Side-chain replacements in a nanobody against a NadR/Ttd14 AAA domain protein

The target, a NadR/Ttd14 AAA domain-containing protein from Chloroflexota: MTNTPPTIAVVGPCASGKSTLIEKLKKRGYTAKHIAQEHSFVPDLWRKRAEPDVLIYLDVSFEESKQRQNISESPKSLYKNQIERLRHAREHADLFLNTTNLTPGEVFQQVQEYINQLKL

The starting nanobody: QVQLQESGGGLVQAGGSLRLSCAASGNIDSRNPMGWYRQAPGKEREFVAGIYRSYTNYADSVKGRFTISRDNAKNTVYLQMNSLKPEDTAVYYCAARGGVFAELYWGQGTQVTVSS

A model of the two together, with the target as the first chain:
Amino acid sequence: MTNTPPTIAVVGPCASGKSTLIEKLKKRGYTAKHIAQEHSFVPDLWRKRAEPDVLIYLDVSFEESKQRQNISESPKSLYKNQIERLRHAREHADLFLNTTNLTPGEVFQQVQEYINQLKL
Amino acid sequence: QVQLQESGGGLVQAGGSLRLSCAASGNIDSRNPMGWYRQAPGKEREFVAGIYRSYTNYADSVKGRFTISRDNAKNTVYLQMNSLKPEDTAVYYCAARGGVFAELYWGQGTQVTVSS
């Protein structure tokens, strides 16, 4: 048999950097999927939609999320709802990254280092 | 604690097939990458095949001939070795990574001998 590359799912609250990470992963030839778990009432949507080899949870603080979205006023309850919908994914994440103080490049580098460790 | 038990080694003629098994116990499960290395006499131990969920990778020397698989219910990893060559003669070691960035755990090894 030949190699079978890993499938990757990325979840996290709005403005956590999911789309940017996925774009970078796809450019390197990975199969990467954006799963809108933060908007779902199905607790394990990520698993049902993707069945990924690697689940990556990208976190961001409420305040940094607002700044990245250019929103000066936002109910914290919307953010808390997203976090609650993400509970199952957070508990099962293979890699958890707090992106509040990380650049997109630093996030990608840490993800790449993690994936490389899945090889023996 | 962690134990990796290989079985299925033996003597086989060139062109033949053999199936190795590695039963894992302890804190090793489907979240841990597992695989096989081999060591021929006088050579360094070398990677053969690895598996993590659906992610598989093989050494170039065994691609197309060997197939790695995993049965999560039995916590067992298999190596199906087809079209065996004398160059495949080695002690085959099961390996598992205890966690990301962790050191590898090793089994005791099982001898595979391919006669011409």

Residues are numbered sequentially along each chain, without an antibody numbering scheme. The site brought together the target's N-terminal stretch from Met1 to Pro6, the acidic loop residues Asp53 and Asp94, and the C-terminal helix and tail from Tyr114 to Leu120. The binder's CDR2 reached all three regions, CDR3 lay against the helix, and framework residues met both ends of the target chain. All structures and binding effects here were computed, and none was tested experimentally.

In the Y58Q variant of round 1, the binder's hold on the target was predicted to be weaker. Tyr58 in CDR2 had rested against target Met1 and Thr2. Glutamine added a hydrogen bond to Thr2 but left Met1, which also lost its backbone bond to binder Gly64. The ring probably helped hold the target's N-terminus in place.

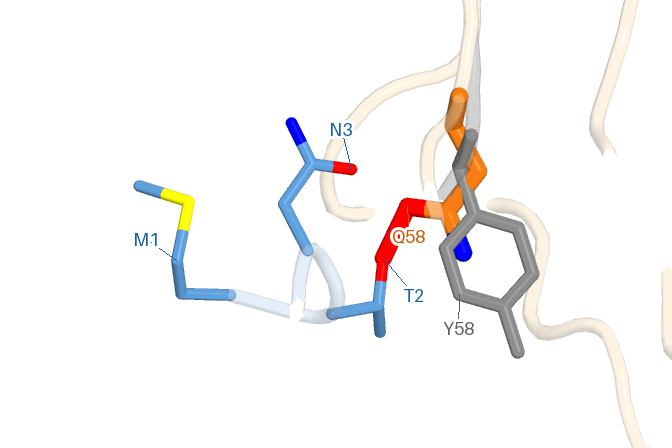
Y58Q beside target Met1, Thr2 and Asn3, with the old side chain gray, the new one orange and target residues blue. Here and below, any dashes link polar atoms that lie close in one sampled model; the text goes by what most predictions agree on, which may be fewer bonds.

With Y52T in round 2, the binder was expected to bind more loosely. Threonine still touched target Leu118, but its CDR2 neighbors Arg53 and Ser54 each lost a contact with target Asp53. New contacts elsewhere did not compensate, suggesting that the larger ring had supported the loop's placement.

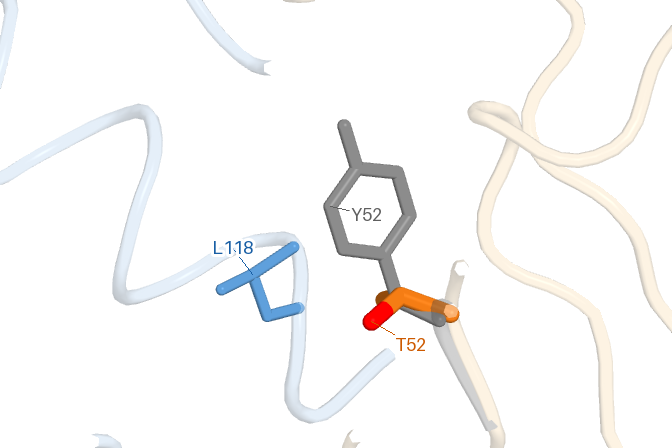
Y52T near target Leu118, with the old binder laid onto the new pose.

If round 3's G35V+R53E+S54Y+F101Y were made, binding would probably be severely compromised. The model gave no reliable complex. Glu53 would bring a negative charge to where binder Arg53 had paired with target Asp94, making repulsion plausible, although no single replacement could be blamed.

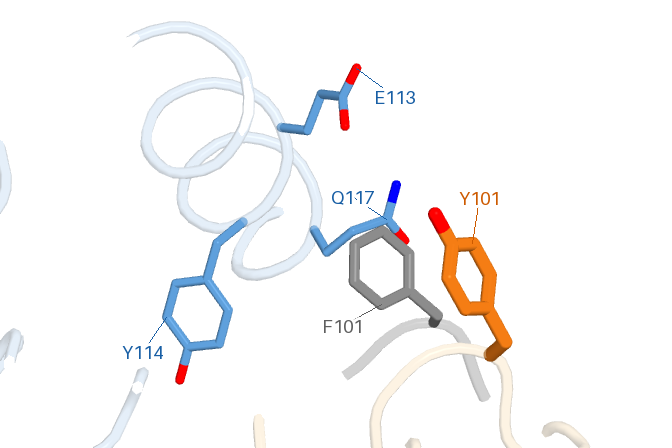
F101Y laid onto the earlier pose, near target Glu113, Tyr114 and Gln117.

In silico, round 4's P33M+G50L+R53Y+F101S lowered affinity sharply, and the binder could not be placed with confidence. The set removed Arg53's charge and the ring that met target Gln117, while adding bulk near target Leu118 and Leu120. Any of these could have contributed.

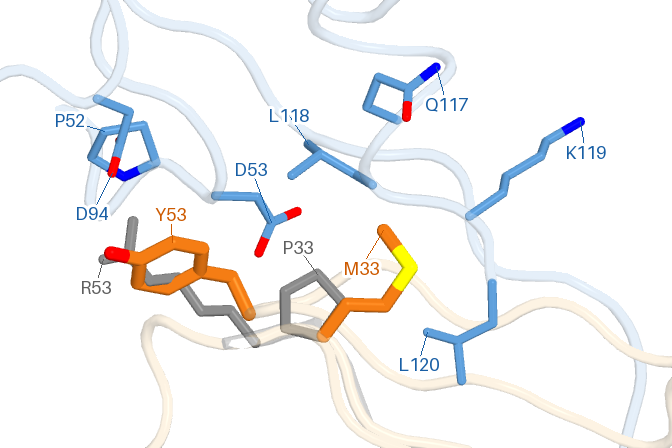
P33M and R53Y laid onto the earlier pose, among target Asp53, Asp94 and Gln117 to Leu120.

Round 5 introduced Y52K+R53Y+Y55E+A95V, and predicted binding deteriorated greatly, again without a dependable structure. Two tyrosines that had contacted target Leu118 became charged, perhaps a poor match for that nonpolar surface, but their effects could not be separated from the other two replacements.

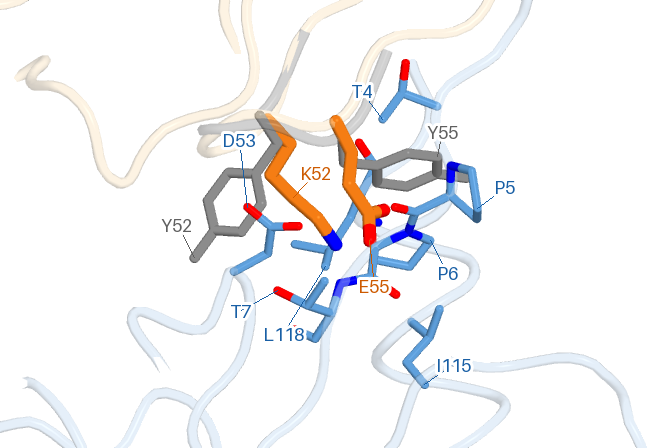
Y55E and Y52K laid onto the earlier pose, near target Pro5, Pro6, Asp53 and Leu118.

Round 6 modeled Y52F, which appeared to leave binding about the same. Phenylalanine kept the contact with target Leu118, though binder Arg97 lost a bond to the target Lys119 backbone. Set beside Y52T, this suggested that the ring mattered and the hydroxyl did not. The starting design remained the best so far.

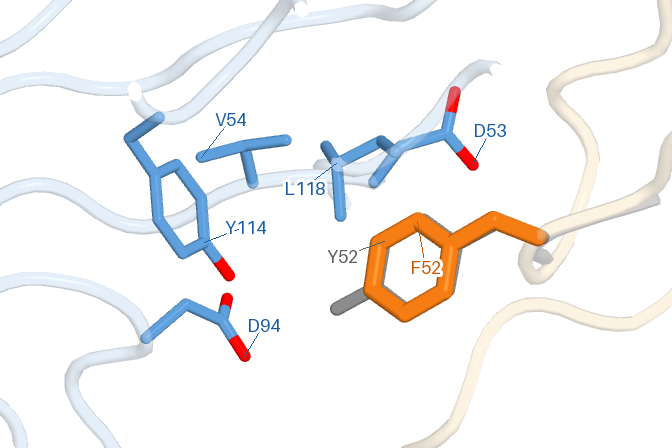
Y52F with target Asp53, Val54, Asp94, Tyr114 and Leu118.

In the R97K variant of round 7, the predicted hold was stronger. Lysine in CDR3 retained arginine's hydrogen bonds to the backbone of target Gln117 and Lys119 and added one to the Gln117 side chain. Binder Val100 also gained target Leu118, and Phe101 gained target Tyr114. The smaller charged group may have let CDR3 settle closer to the helix. R97K was carried forward.

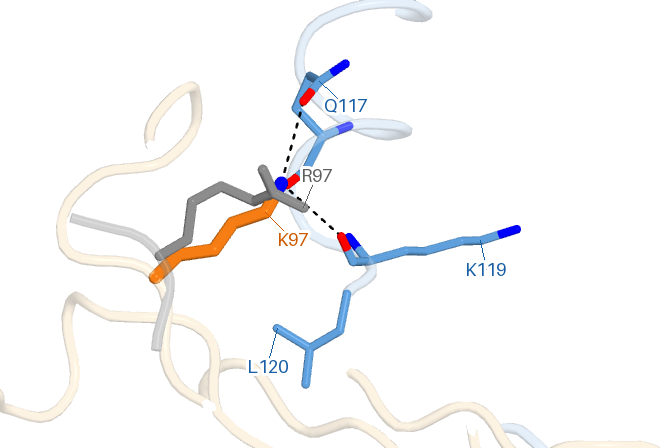
R97K beside target Gln117, Lys119 and Leu120.

With Y55M in round 8, the binder was predicted to bind more tightly. Methionine in CDR2 touched the same target residues as tyrosine had: Pro5, Pro6, Leu118 and Lys119. The contacts therefore did not explain the gain, though a flexible nonpolar chain might fit better between the target's two ends. Y55M joined R97K in the best design so far.

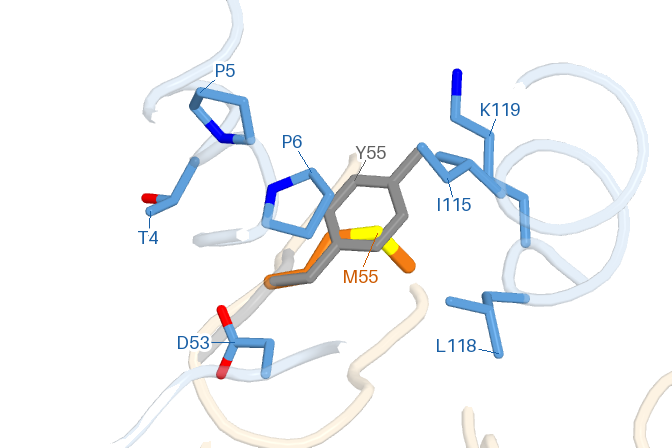
Y55M among target Pro5, Pro6, Ile115, Leu118 and Lys119.

If round 9's M34L+S54I+V100E+F101T were made, binding would probably suffer badly. Binder positions 100 and 101 no longer held the target helix around Tyr114 and Gln117, and Lys97 lost its bond to the Gln117 side chain. Ile54 also lacked serine's side-chain bond to target Asp53. Losing the nonpolar CDR3 contacts was a likely cause, though it was not isolated.

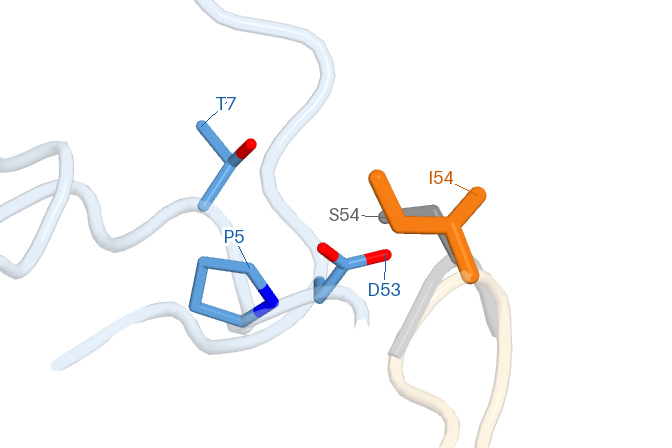
S54I near target Pro5, Thr7 and Asp53.

In silico, R53S lowered affinity in round 10. Serine still hydrogen-bonded to target Asp53 but could not reproduce arginine's salt bridge with target Asp94. Binder Arg31 took up that pairing, apparently without making good the loss, so a long, positive side chain seemed preferable at position 53.

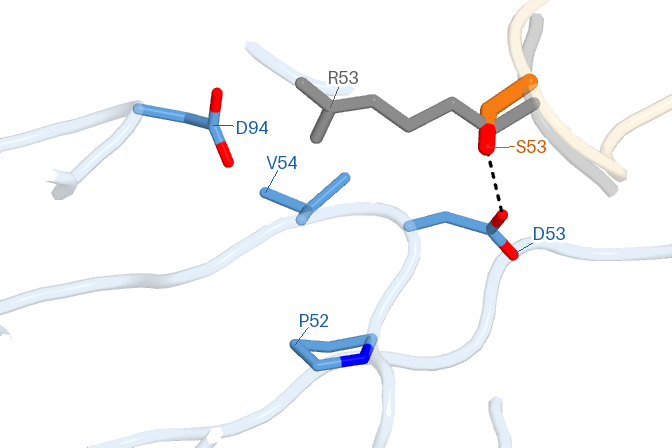
R53S with target Pro52, Asp53, Val54 and Asp94.

Round 11 brought Y52I+M55Y+K97R+G98T, and relative to the best design so far, predicted binding fell steeply. No trustworthy arrangement emerged. The set reversed both earlier gains, removed the ring at binder position 52 and replaced a flexible CDR3 glycine, leaving the individual costs unknown.

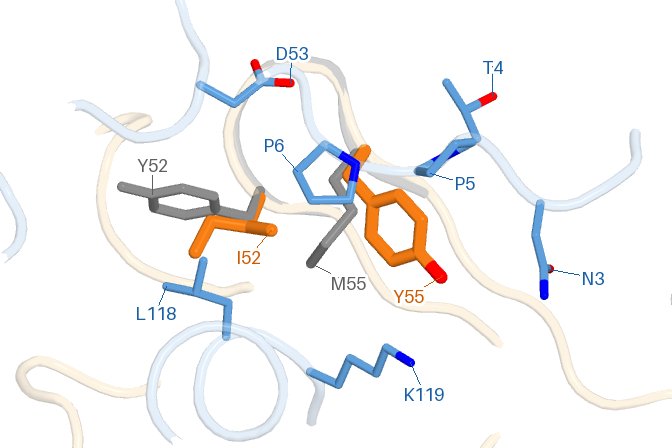
M55Y and Y52I laid onto the earlier pose, near target Pro5, Pro6, Asp53, Leu118 and Lys119.

Round 12 modeled Y52F again, now alongside Lys97 and Met55, and binding appeared essentially unaffected. The ring stayed against target Leu118, and the hydroxyl once more seemed dispensable. The replacement was not kept in this round.

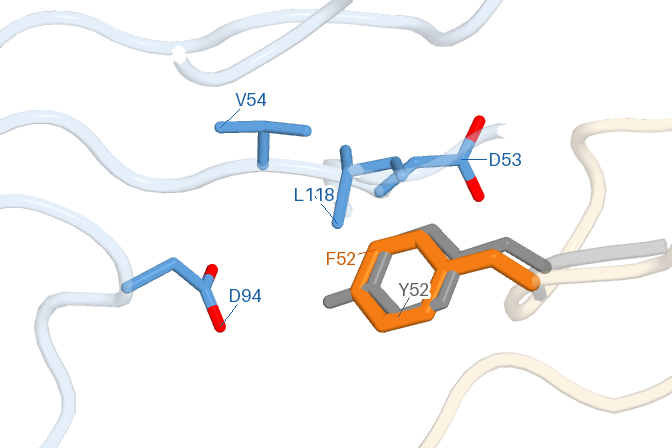
Y52F near target Asp53, Val54, Asp94 and Leu118.

In the A95F variant of round 13, the predicted hold was much weaker. Ala95, at the base of CDR3, had only grazed target Leu120. Phenylalanine made fuller contact, but binder Val100 lost target Tyr114 and Gln117, and Lys97 lost its bond to the Gln117 side chain. The added bulk probably shifted CDR3 away from the helix.

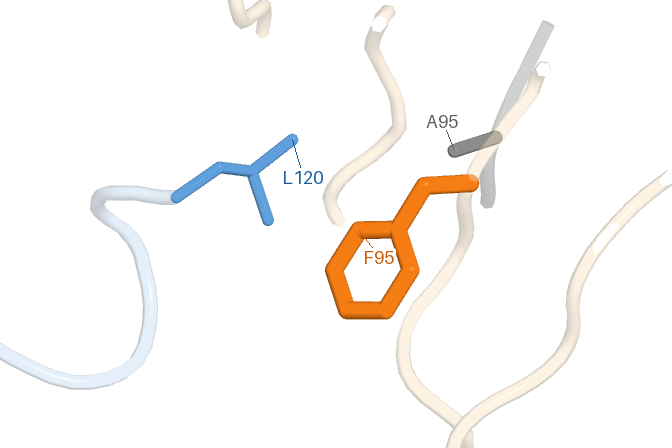
A95F next to target Leu120.

With S54R in round 14, the binder was expected to bind about as before. Arginine kept the backbone hydrogen bond to target Asp53 and formed salt bridges with it and target Glu51. The cost of desolvating and ordering a long charged chain may have offset these gains, and the best design so far stood.

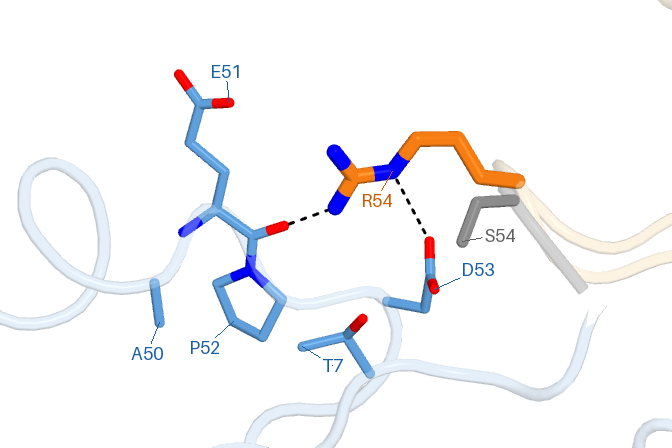
S54R with target Thr7 and Ala50 to Asp53.

If round 15's G50S were made, binding would probably change little. Glycine in CDR2 had scarcely reached target Leu120, whereas serine lay against it and hydrogen-bonded to the target Lys119 backbone. Binder Asn57 gained target Asn3 and Lys119, but framework Phe47 lost Leu120. The exchange seemed even and was not retained here.

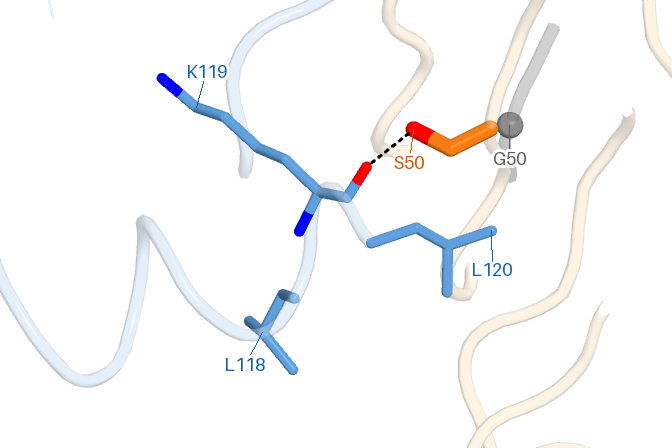
G50S beside target Leu118, Lys119 and Leu120.

In silico, G35E greatly lowered affinity in round 16, leaving no credible bound structure. Binder Gly35 had sat at the edge of target Leu120, where a larger, charged side chain probably had neither room nor a suitable partner. This also made G35V a suspect in round 3.

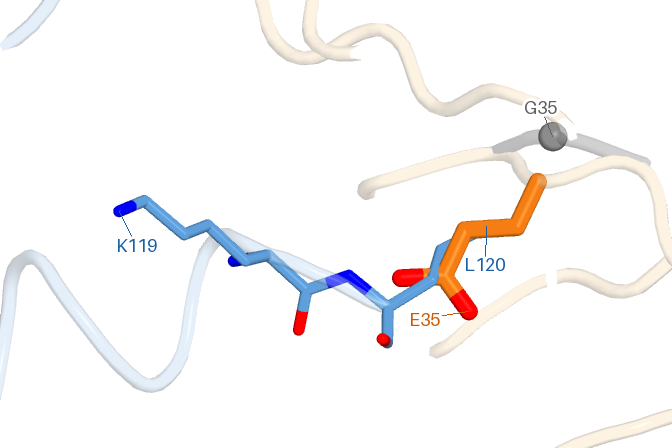
G35E laid onto the earlier pose, near target Lys119 and Leu120.

Round 17 combined G50S+Y52F+S54R+F101Y, and predicted binding improved. Ser50 bonded to the target Lys119 backbone, and Arg54 formed a salt bridge with target Asp53 and a bond to the Glu51 backbone. Phe52 stayed on target Leu118 and Tyr101 on target Tyr114 and Gln117, while Met55 lost target Pro5. The first three replacements had each been neutral alone, but F101Y was never tried alone, so the gain could reflect either that tyrosine or the combination. All four were carried forward.

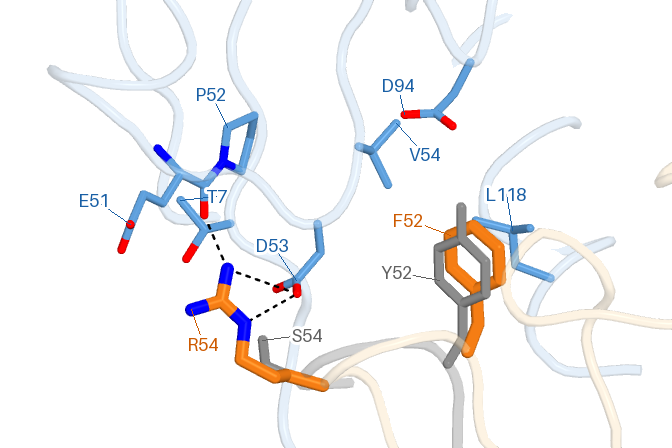
S54R and Y52F near target Glu51, Asp53, Asp94 and Leu118.

Round 18 modeled A102S, which appeared to leave binding unchanged. Neither side chain at this CDR3 position made lasting contact with the target, so the hydroxyl presumably had little to offer. Alanine was kept.

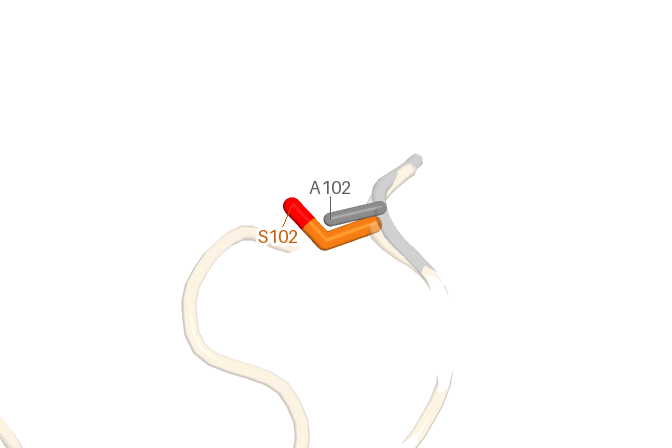
A102S, with no target residue close enough to be drawn.

The best design overall came from round 17 and carried G50S+Y52F+S54R+Y55M+R97K+F101Y. It was predicted to bind far better than the start, with a confidently modeled interface.

Its sequence: QVQLQESGGGLVQAGGSLRLSCAASGNIDSRNPMGWYRQAPGKEREFVASIFRRMTNYADSVKGRFTISRDNAKNTVYLQMNSLKPEDTAVYYCAAKGGVYAELYWGQGTQVTVSS

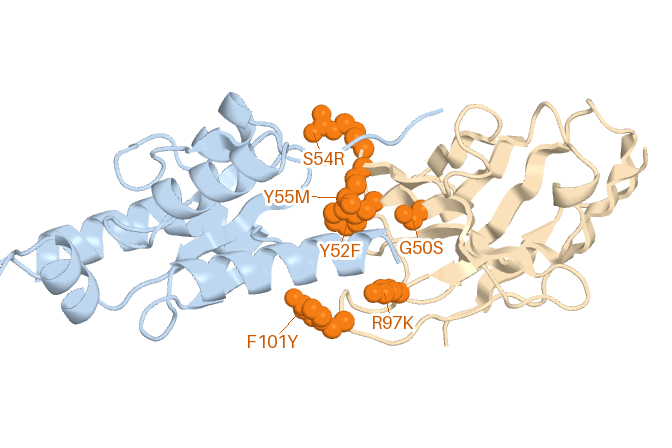
The final complex, with the target pale blue, the binder pale orange and side chains that differ from the start as orange spheres.

Against this target, the predictions favored a binder that held both chain ends and the acidic loops together. In CDR2, that meant an aromatic ring at 52 against target Leu118, arginine at 53 for target Asp94, methionine at 55 between target Pro6 and Leu118, and tyrosine at 58 over target Met1, with Thr56 bonded to target Thr4. Serine or arginine suited position 54 beside target Asp53. In CDR3, they favored lysine at 97 for target Gln117, and the best design kept valine at 100 and an aromatic ring at 101 along the helix.

Around target Leu120, the predictions favored small binder residues: glycine at 35, alanine at 95, and glycine or serine at 50. They argued against bulk in that space, against trading the rings at 52 and 58 for smaller polar groups, and against giving up the positive charge at 53.